A protein surface that mixes charged side chains, hydrophobic groups and exposed backbone asks several things of a binder at once, since any polar group taken out of water needs a new partner. The site considered here, on thioredoxin, spreads these features across helices, a strand and adjoining loops, and the binder is an antibody Fv. All structures and outcomes below are predicted by computation, and none has been checked in the laboratory.

The target sequence is: MAILHITKENFEKEVLQSKEPVVVDFWASWCGPCKALAPILEEVDAELAGTVKVAKINIDEEEELAAQFRVMSIPTLLLFKNGEVVNKSVGLAPKEEVVAFAKF

The starting Fv is: VH: QVQLVQSGAEVKKPGASVKVSCKAFGYLFEAYNIHWVRQAPGQGLEWVGWIDPDNGDTNYAQKFQGRVTMTRDTSISTAYMELSRLRSDDTAVYYCARLNQYHRPLDIWGQGTMVTVSS VL: DIQMTQSPSSVSASVGDRVTIACRASESVSSLLNWYQQRPGKAPQLLIYAASRLASGVPSRFSGSGSGTDFTLTINSLQPEDFATYYCQQSYSGPLTFGGGTKLEIK

This is the structural model for those sequences.
Amino acid sequence: MAILHITKENFEKEVLQSKEPVVVDFWASWCGPCKALAPILEEVDAELAGTVKVAKINIDEEEELAAQFRVMSIPTLLLFKNGEVVNKSVGLAPKEEVVAFAKF
Amino acid sequence: QVQLVQSGAEVKKPGASVKVSCKAFGYLFEAYNIHWVRQAPGQGLEWVGWIDPDNGDTNYAQKFQGRVTMTRDTSISTAYMELSRLRSDDTAVYYCARLNQYHRPLDIWGQGTMVTVSS
Amino acid sequence: DIQMTQSPSSVSASVGDRVTIACRASESVSSLLNWYQQRPGKAPQLLIYAASRLASGVPSRFSGSGSGTDFTLTINSLQPEDFATYYCQQSYSGPLTFGGGTKLEIK
């Protein structure tokens, strides 16, 4: 399952209504640490396929979603379970920490 | 399993203070503001204020400014509302409720805490 | 402060009826209007958010509509468990404000 690209049109269906936990990365193309996190998220997505979904929200394209979740710095990861935010991580982290975050 | 559980009923005399607790389960406590809403017997709902549990910021309705203090302890996922200099017209059920930033509803409510102020 | 006015204040209806409750804001709240159901002796529960979106677990016989200042809650086929008080509430600006409530009673 490839990393999902989330917009306001599919956020409810793909994130809030997901049966699996969803790791959501708030990012932007100008953000150096976000670019460093991207390959780590590809590895996490592959490792946790079938148990955790990985999704991304481009904050420049989805300003309202970023504001709704009070994303004040990037990268920010939110973990959603059953439509609820259950974990948050700000900044670049190594793969092992992201895997632990996703399994929280 | 997401829920807010409040402390038990209180009976107070005029001039006293009351502190109501609201413990959160099943979600990241810091991620959502907690609002307090009261309801006098037979009456409607009245907003008291909110607390942001991440940083402790608060906002109180003008009517309660100077008499209400909202705090939290993130280590036990608990919000508190303290109301001082109680009057008989403070008799009400006090609810905590979670604000969901996604479209801003109060989507989870505690069971309510009855505070009775005998005159 | 944005004032919320509900009408009617009470309504008597029979099981199976369609019931409509109105809520008016003193100024535009865009679509940031919520509806709550409160059964006697219980806490309010979220019914509808963003004017028209059903909260999780809410039966499809409930619907909401409107934007700006005028909003409507509709119950299409009233069931015994629907007899409760209903409140609208705006989340557009602080302080949050509620309508005065509409008590729905069985005829």
């Amino acid at each position: 399952m490839a990393i999902l690209h989330i917009t306001k049109e599919n956020f409810e269906k793909e994130v809030l209504q997901s049966k699996e936990p969803v790791v959501v990365d708030f990012w932007a193309s100008w953000c150096g640490p976000c670019k460093a996190l991207a390959p780590i998220l590809e590895e996490v997505d592959a490792e946790l396929a079938g148990t955790v979904k990985v999704a991304k929200i481009n904050i420049d394209e989805e300003e309202e979603l970023a504001a709704q979740f009070r994303v004040m710095s990037i990268p920010t990861l939110l973990l959603f379970k059953n439509g609820e935010v259950v974990n948050k991580s700000v900044g670049l982290a190594p793969k092992e920490e992201v895997v632990a975050f996703a399994k929280f | 399993q997401v829920q807010l559980v409040q402390s038990g009923a209180e009976v107070k005399k005029p001039g006293a203070s009351v502190k109501v607790s609201c413990k959160a389960f099943g979600y990241l406590f810091e991620a959502y503001n907690i609002h307090w809403v009261r309801q006098a017997p037979g009456q409607g709902l009245e907003w008291v204020g909110w607390i942001d549990p991440d940083n402790g910021d608060t906002n109180y309705a003008q009517k309660f400014q100077g008499r209400v203090t909202m705090t939290r302890d993130t280590s036990i996922s608990t919000a508190y509302m303290e109301l001082s200099r109680l009057r008989s017209d403070d008799t009400a059920v006090y609810y905590c409720a979670r604000l969901n930033q996604y479209h801003r509803p109060l989507d989870i409510w505690g069971q309510g805490t009855m505070v009775t102020v005998s005159s | 402060d944005i004032q919320m006015t509900q009408s009617p204040s009470s309504v008597s209806a029979s099981v199976g009826d369609r019931v409509t409750i109105a809520c008016r804001a003193s100024e535009s709240v865009s679509s940031l209007l919520n509806w709550y159901q409160q059964r006697p002796g219980k806490a309010p529960q979220l019914l509808i958010y963003a004017a028209s979106r059903l909260a999780s677990g809410v039966p499809s016989r409930f619907s909401g509509s409107g934007s700006g200042t005028d909003f409507t809650l509709t119950i299409n086929s009233l069931q015994p468990e629907d007899f409760a008080t209903y409140y609208c509430q705006q989340s557009y600006s602080g302080p949050l404000t509620f309508g005065g409530g509409t008590k729905l009673e069985i005829k």

Numbering is sequential along each chain and follows no antibody scheme. H: and L: mark the binder's heavy and light chains, and unprefixed residues belong to the target. At the outset, H:L28 and H:Y32 hydrogen bond to the backbone of V85, H:Y102 rests against F11 and L16, and salt bridges join H:D52 to R70, H:R98 to E84 and L:R53 to E12. Each mutant is built on and compared with the template, the best design so far.

The mutation N to D at position H:33, in CDR-H1, is predicted to be neutral. A hydrogen bond to R70 becomes a salt bridge, but the added charge brings no evident advantage in this template, which stays as it is.

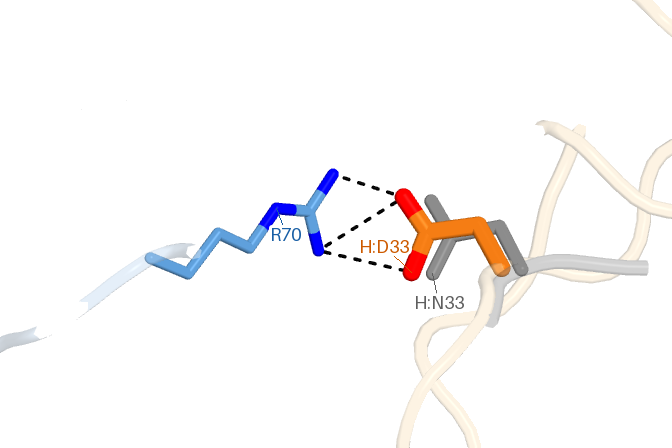
N to D at position H:33 is shown with R70, with the old side chain in gray, the new one in orange and the target in blue. The close-ups each come from a single predicted structure, whose polar contacts are dashed; the text goes by what most predictions agree on, which may be fewer bonds.

In CDR-H2, D to E at position H:54 is also predicted to be neutral. The aspartate has no steady partner, whereas glutamate, longer by a methylene, forms a salt bridge with K88. The cost of desolvating and ordering these flexible side chains may cancel their attraction.

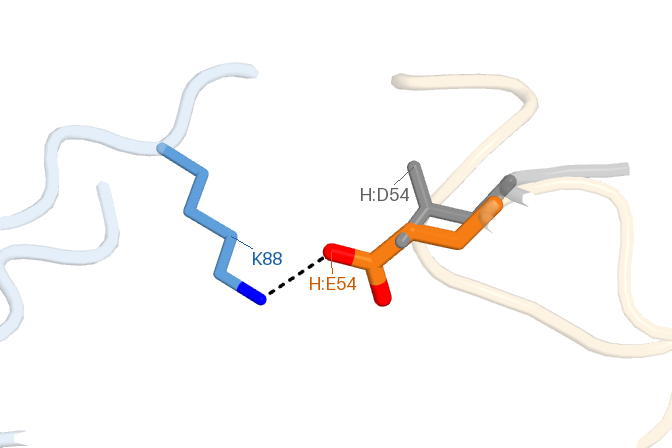
D to E at position H:54 is shown with K88.

Combining G to W at position H:26 with N to E at position H:33 gives a neutral prediction. Tryptophan only grazes V86, as glycine does, and the glutamate trades the hydrogen bond to R70 for a marginal contact. A new hydrogen bond from the H:E30 backbone to R70 may compensate.

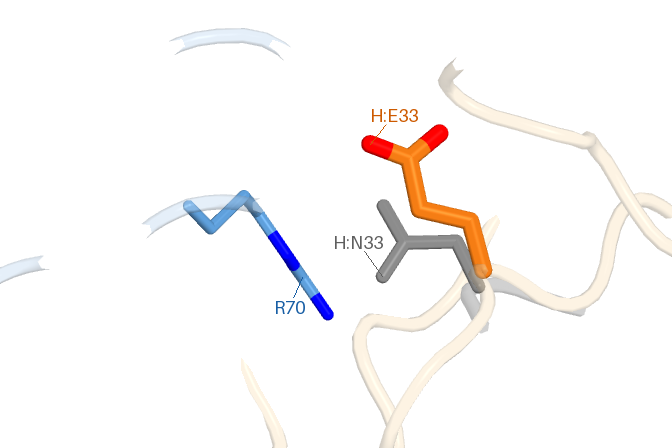
N to E at position H:33 appears beside R70.

Changing Q to P at position H:101, in CDR-H3, is predicted to be beneficial. Glutamine lies against Q68, while proline also meets the ring of F69, and the H:A31 backbone gains a hydrogen bond to R70. Proline's nonpolar ring suits an aromatic neighbour, and its restricted backbone may steady the loop. This mutant becomes the template.

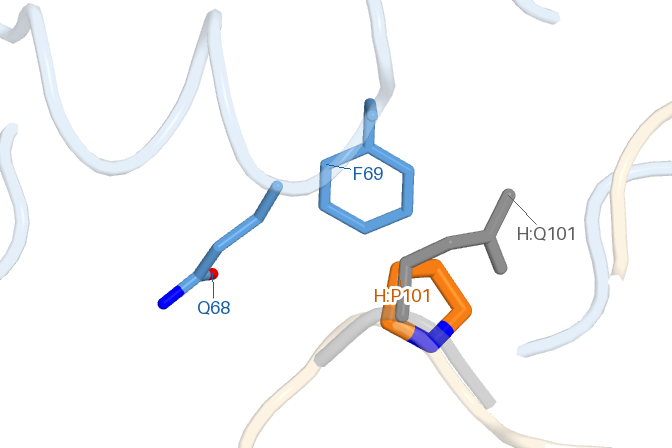
Q to P at position H:101 is shown with Q68 and F69.

Together, D to E at position H:54 and A to Q at position L:55 are predicted to be neutral. The glutamate again reaches K88, while the CDR-L2 position has no lasting contact as either residue. Neither mutation is retained.

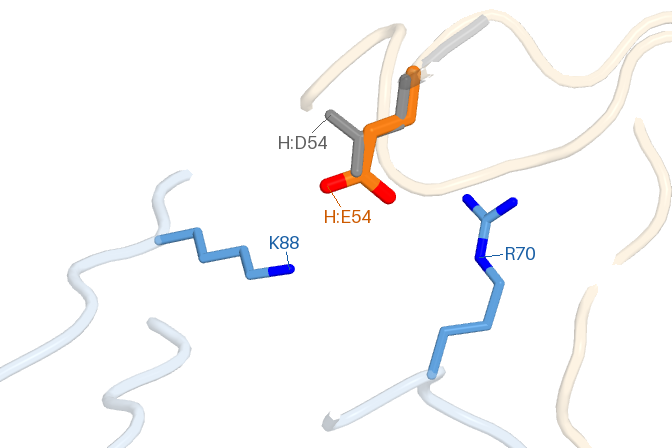
D to E at position H:54 is drawn with R70 and K88.

Made alone on the proline-containing template, D to E at position H:54 remains neutral in the prediction. A previously unpaired position acquires the K88 salt bridge, which again seems insufficient by itself.

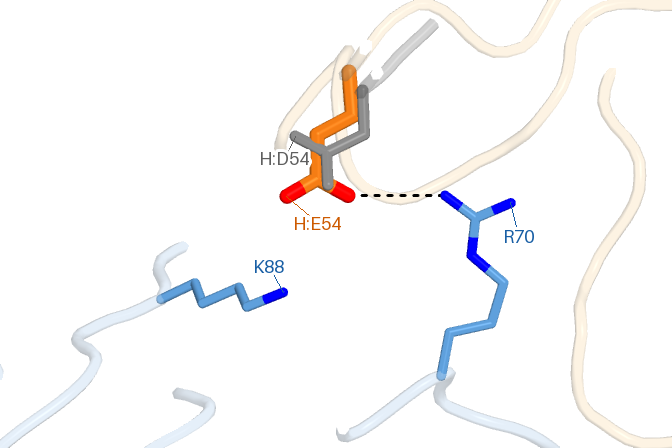
R70 and K88 accompany D to E at position H:54.

A mutant pairing D to E at position H:54 with P to S at position L:95 is predicted to be beneficial, and both mutations enter the template. The K88 salt bridge forms, but R70 loses its hydrogen bonds to H:A31 and H:N33, and H:P101 leaves Q68. Since the glutamate alone is neutral, the CDR-L3 serine appears to matter, either independently or in combination. Neither proline nor serine contacts the target steadily there, so the contacts do not explain the gain.

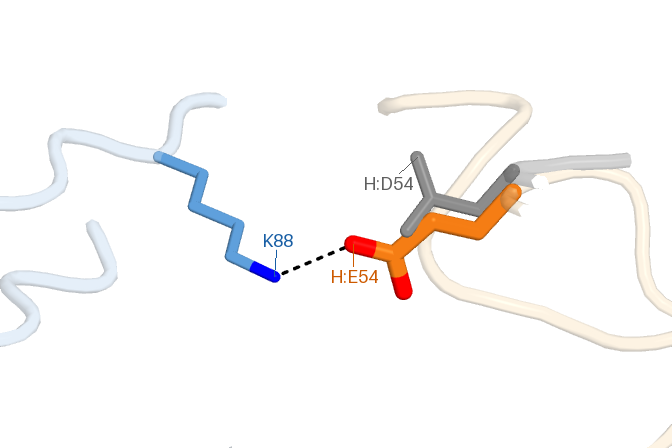
D to E at position H:54 appears beside K88.

The mutation P to A at position H:101 is predicted to be deleterious. Alanine keeps the contact with F69 and recovers that with Q68, and H:N33 regains its hydrogen bond to R70. A poorer result despite these additions suggests that proline contributes through loop conformation.

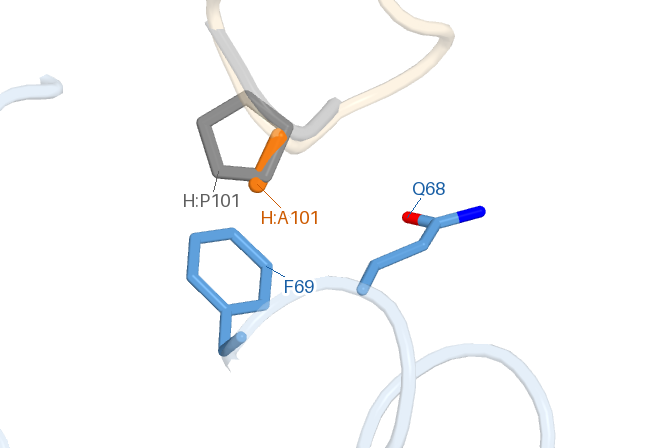
P to A at position H:101 is shown with Q68 and F69.

For D to N at position H:57, in CDR-H2, the predicted effect is neutral. Neither residue engages the target consistently, so this charge seems dispensable. The hydrogen bond between H:N33 and R70 returns without evident benefit, and the template is unchanged.

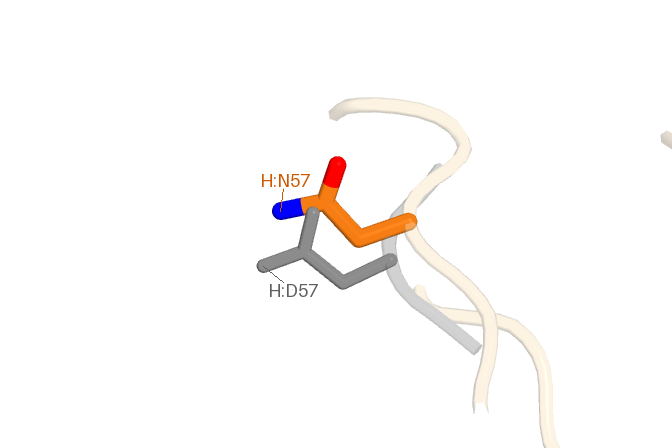
D to N at position H:57 is shown with no target residue near enough to draw.

On the current template, N to D at position H:33 is predicted to be beneficial and is carried forward. Here the asparagine only brushes R70, whereas aspartate joins H:D52 in pairing with its positively charged guanidinium group. In the starting design the same mutation replaces an existing hydrogen bond, while here it supplies a missing interaction, which may account for the different outcomes.

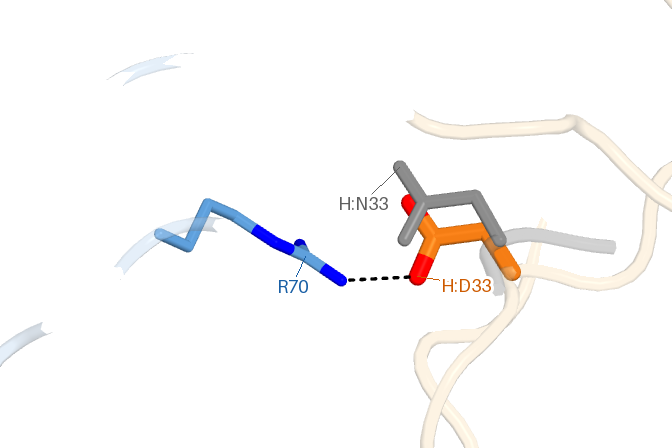
N to D at position H:33 is drawn with R70.

In CDR-H1, G to F at position H:26 is predicted to be neutral. Glycine skims E84 and V86, phenylalanine skims only V86, and H:Y102 gains a contact with E12. Like tryptophan before it, the ring apparently finds little surface to bury, and it is not kept.

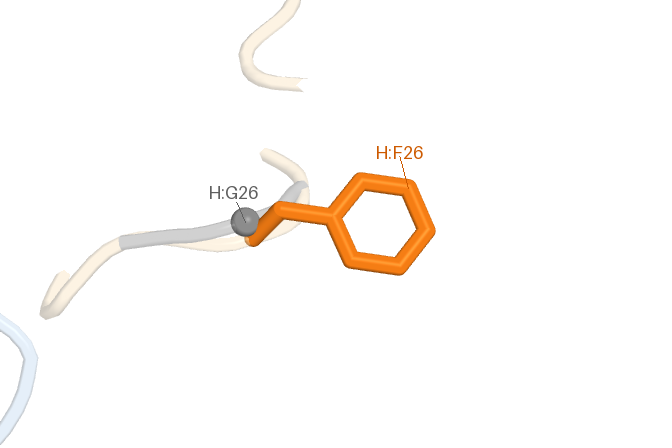
G to F at position H:26 is shown with no target residue within drawing range.

The combination of D to Q at position H:52 and Y to H at position H:102 is predicted to be deleterious. Glutamine still touches R70 but cannot form a salt bridge, and the smaller, more polar histidine keeps F11 and L16 but loses L65. Either loss could be responsible, and renewed contact between H:P101 and Q68 does not rescue the mutant.

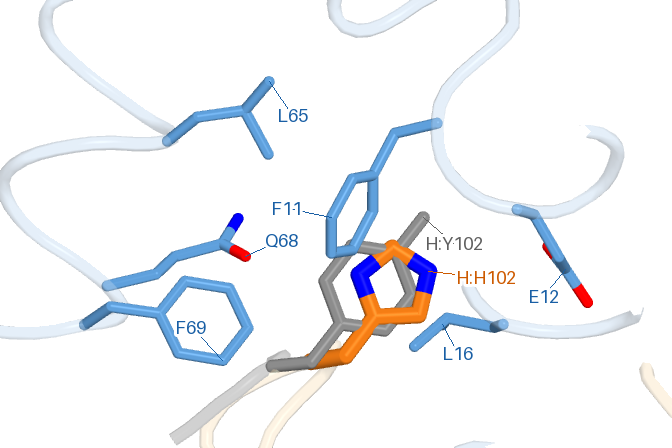
Y to H at position H:102 is shown among F11, E12, L16, L65, Q68 and F69.

Changing Y to N at position H:32, in CDR-H1, is predicted to be strongly deleterious. Tyrosine both lies against V85 and hydrogen bonds to its backbone, while asparagine makes no steady contact. An amide can form hydrogen bonds too, but this one is probably too short to reach the strand.

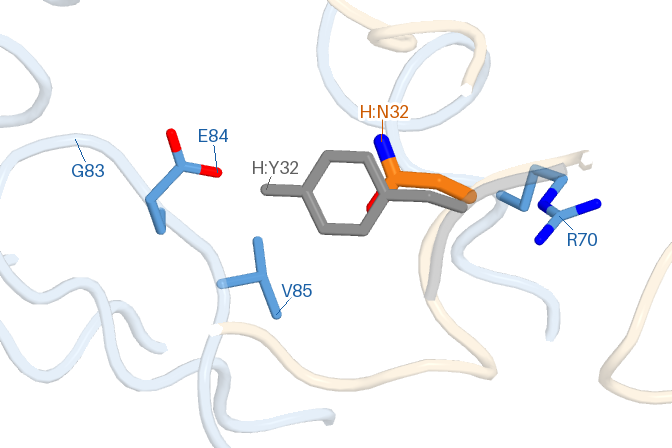
Y to N at position H:32 is shown with R70, G83, E84 and V85.

A deleterious effect is predicted for P to N at position H:101. Asparagine touches Q68 as well as F69, and H:Y102 gains a hydrogen bond to E12. As with alanine, the extra contacts apparently fail to make up for the proline ring.

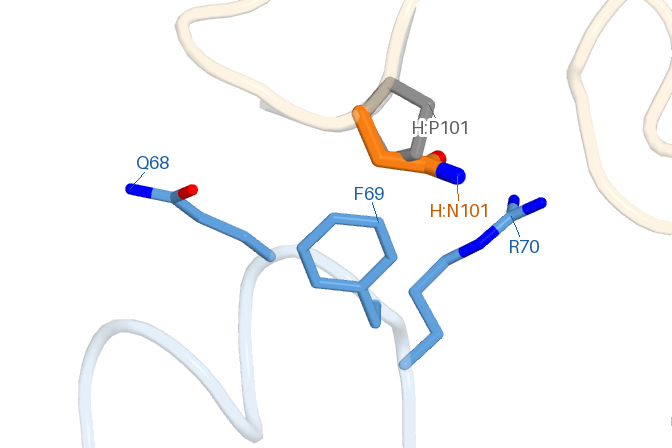
P to N at position H:101 appears with Q68, F69 and R70.

The mutation D to S at position H:33 is predicted to be deleterious. The short, uncharged serine gives up the R70 salt bridge and finds no other partner, although H:Y102 comes against E12. This supports a role for the carboxylate in the present template.

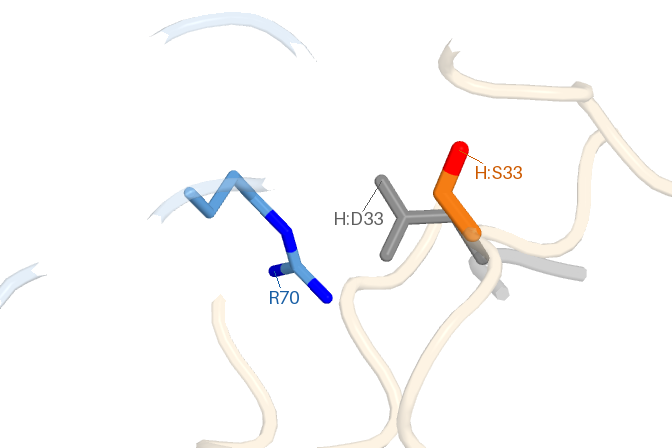
D to S at position H:33 is shown with R70.

With D to W at position H:33, the prediction is strongly deleterious. The indole lies against R70 in place of the salt bridge. Aromatic rings can interact favorably with arginine, but the larger penalty than for serine suggests that bulk adds a cost beyond the lost charge.

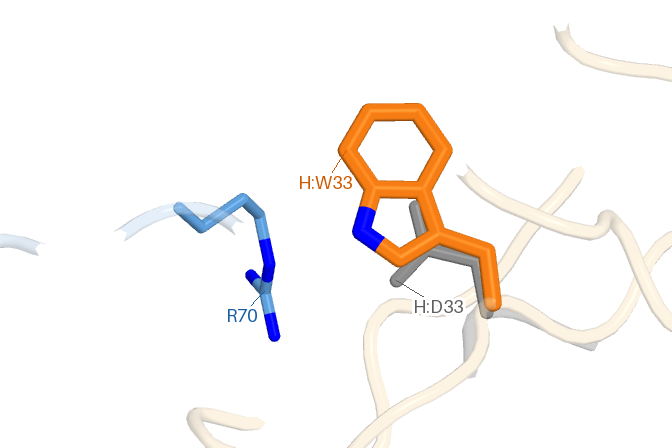
D to W at position H:33 appears beside R70.

Reverting P to Q at position H:101 is predicted to be strongly deleterious. Both residues touch F69, so the contacts alone offer no explanation. Alanine, asparagine and glutamine all fall short of proline, consistent with a loop that benefits from a constrained backbone.

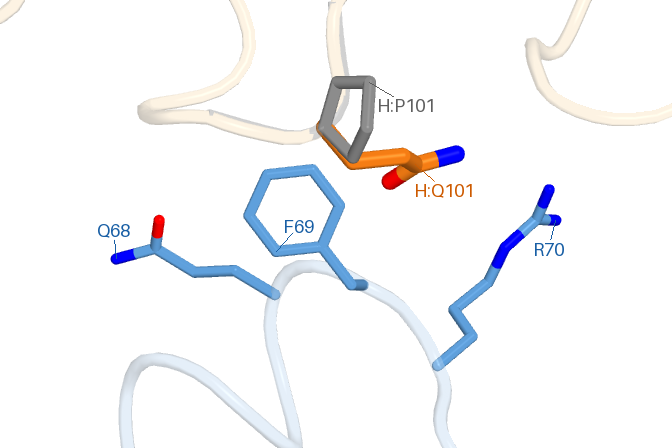
P to Q at position H:101 is drawn with Q68, F69 and R70.

A mutant carrying D to N at position H:52 and Y to F at position H:102 is predicted to be deleterious. The salt bridge to R70 becomes a hydrogen bond, phenylalanine keeps F11 and L16 while exchanging L65 for E12, and H:P101 regains Q68. Both mutations nearly preserve shape, which points to the lost charge, the lost hydroxyl or both, though their effects cannot be separated.

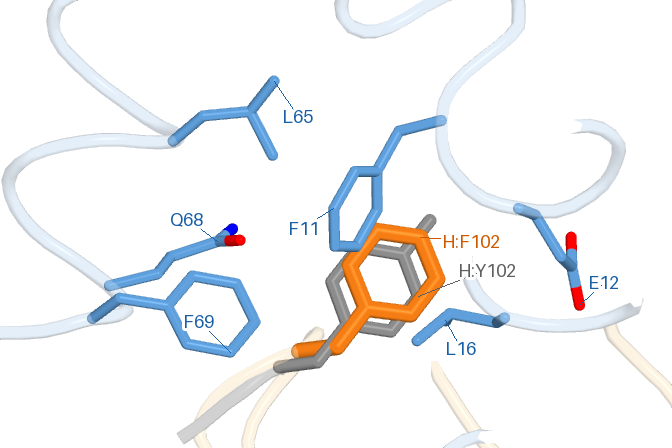
Y to F at position H:102 is shown among F11, E12, L16, L65, Q68 and F69.

The best design overall carries H:D33, H:E54, H:P101 and L:S95. It is predicted to be far better than the starting Fv, and its interface is modelled with confidence.

Its sequence is: VH: QVQLVQSGAEVKKPGASVKVSCKAFGYLFEAYDIHWVRQAPGQGLEWVGWIDPENGDTNYAQKFQGRVTMTRDTSISTAYMELSRLRSDDTAVYYCARLNPYHRPLDIWGQGTMVTVSS VL: DIQMTQSPSSVSASVGDRVTIACRASESVSSLLNWYQQRPGKAPQLLIYAASRLASGVPSRFSGSGSGTDFTLTINSLQPEDFATYYCQQSYSGSLTFGGGTKLEIK

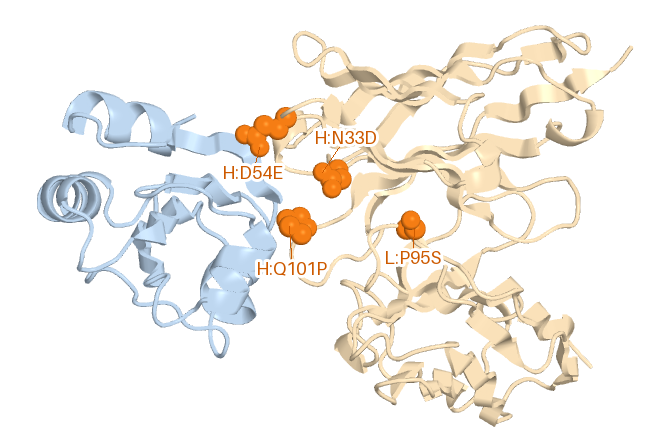
The final complex is shown with the target in pale blue, the binder in pale orange and the side chains that differ from the start as orange spheres.

Against this site, the predictions favor a binder that engages the strand at V85 through a tyrosine at H:32, which offers both reach and a hydrogen bond. They favor short carboxylates around R70, at H:33 and probably H:52, although the benefit at H:33 depends on the template and H:52 is only altered together with H:102. In CDR-H3 they favor proline at H:101 against F69 and, less certainly, tyrosine at H:102 against F11, L16 and L65. The contacts of H:L28 with the strand, H:R98 with E84, and L:Y49 and L:R53 with E12 persist, but no mutant probes them. Glutamate at H:54, paired with K88, is favored only in company with serine at L:95.

The predictions argue against shortening H:Y32, placing serine or a bulky ring at H:33, replacing H:P101, or giving up H:D52 and H:Y102 together. Aromatic bulk at H:26 shows no advantage, and an additional modelled contact does not by itself make a better design.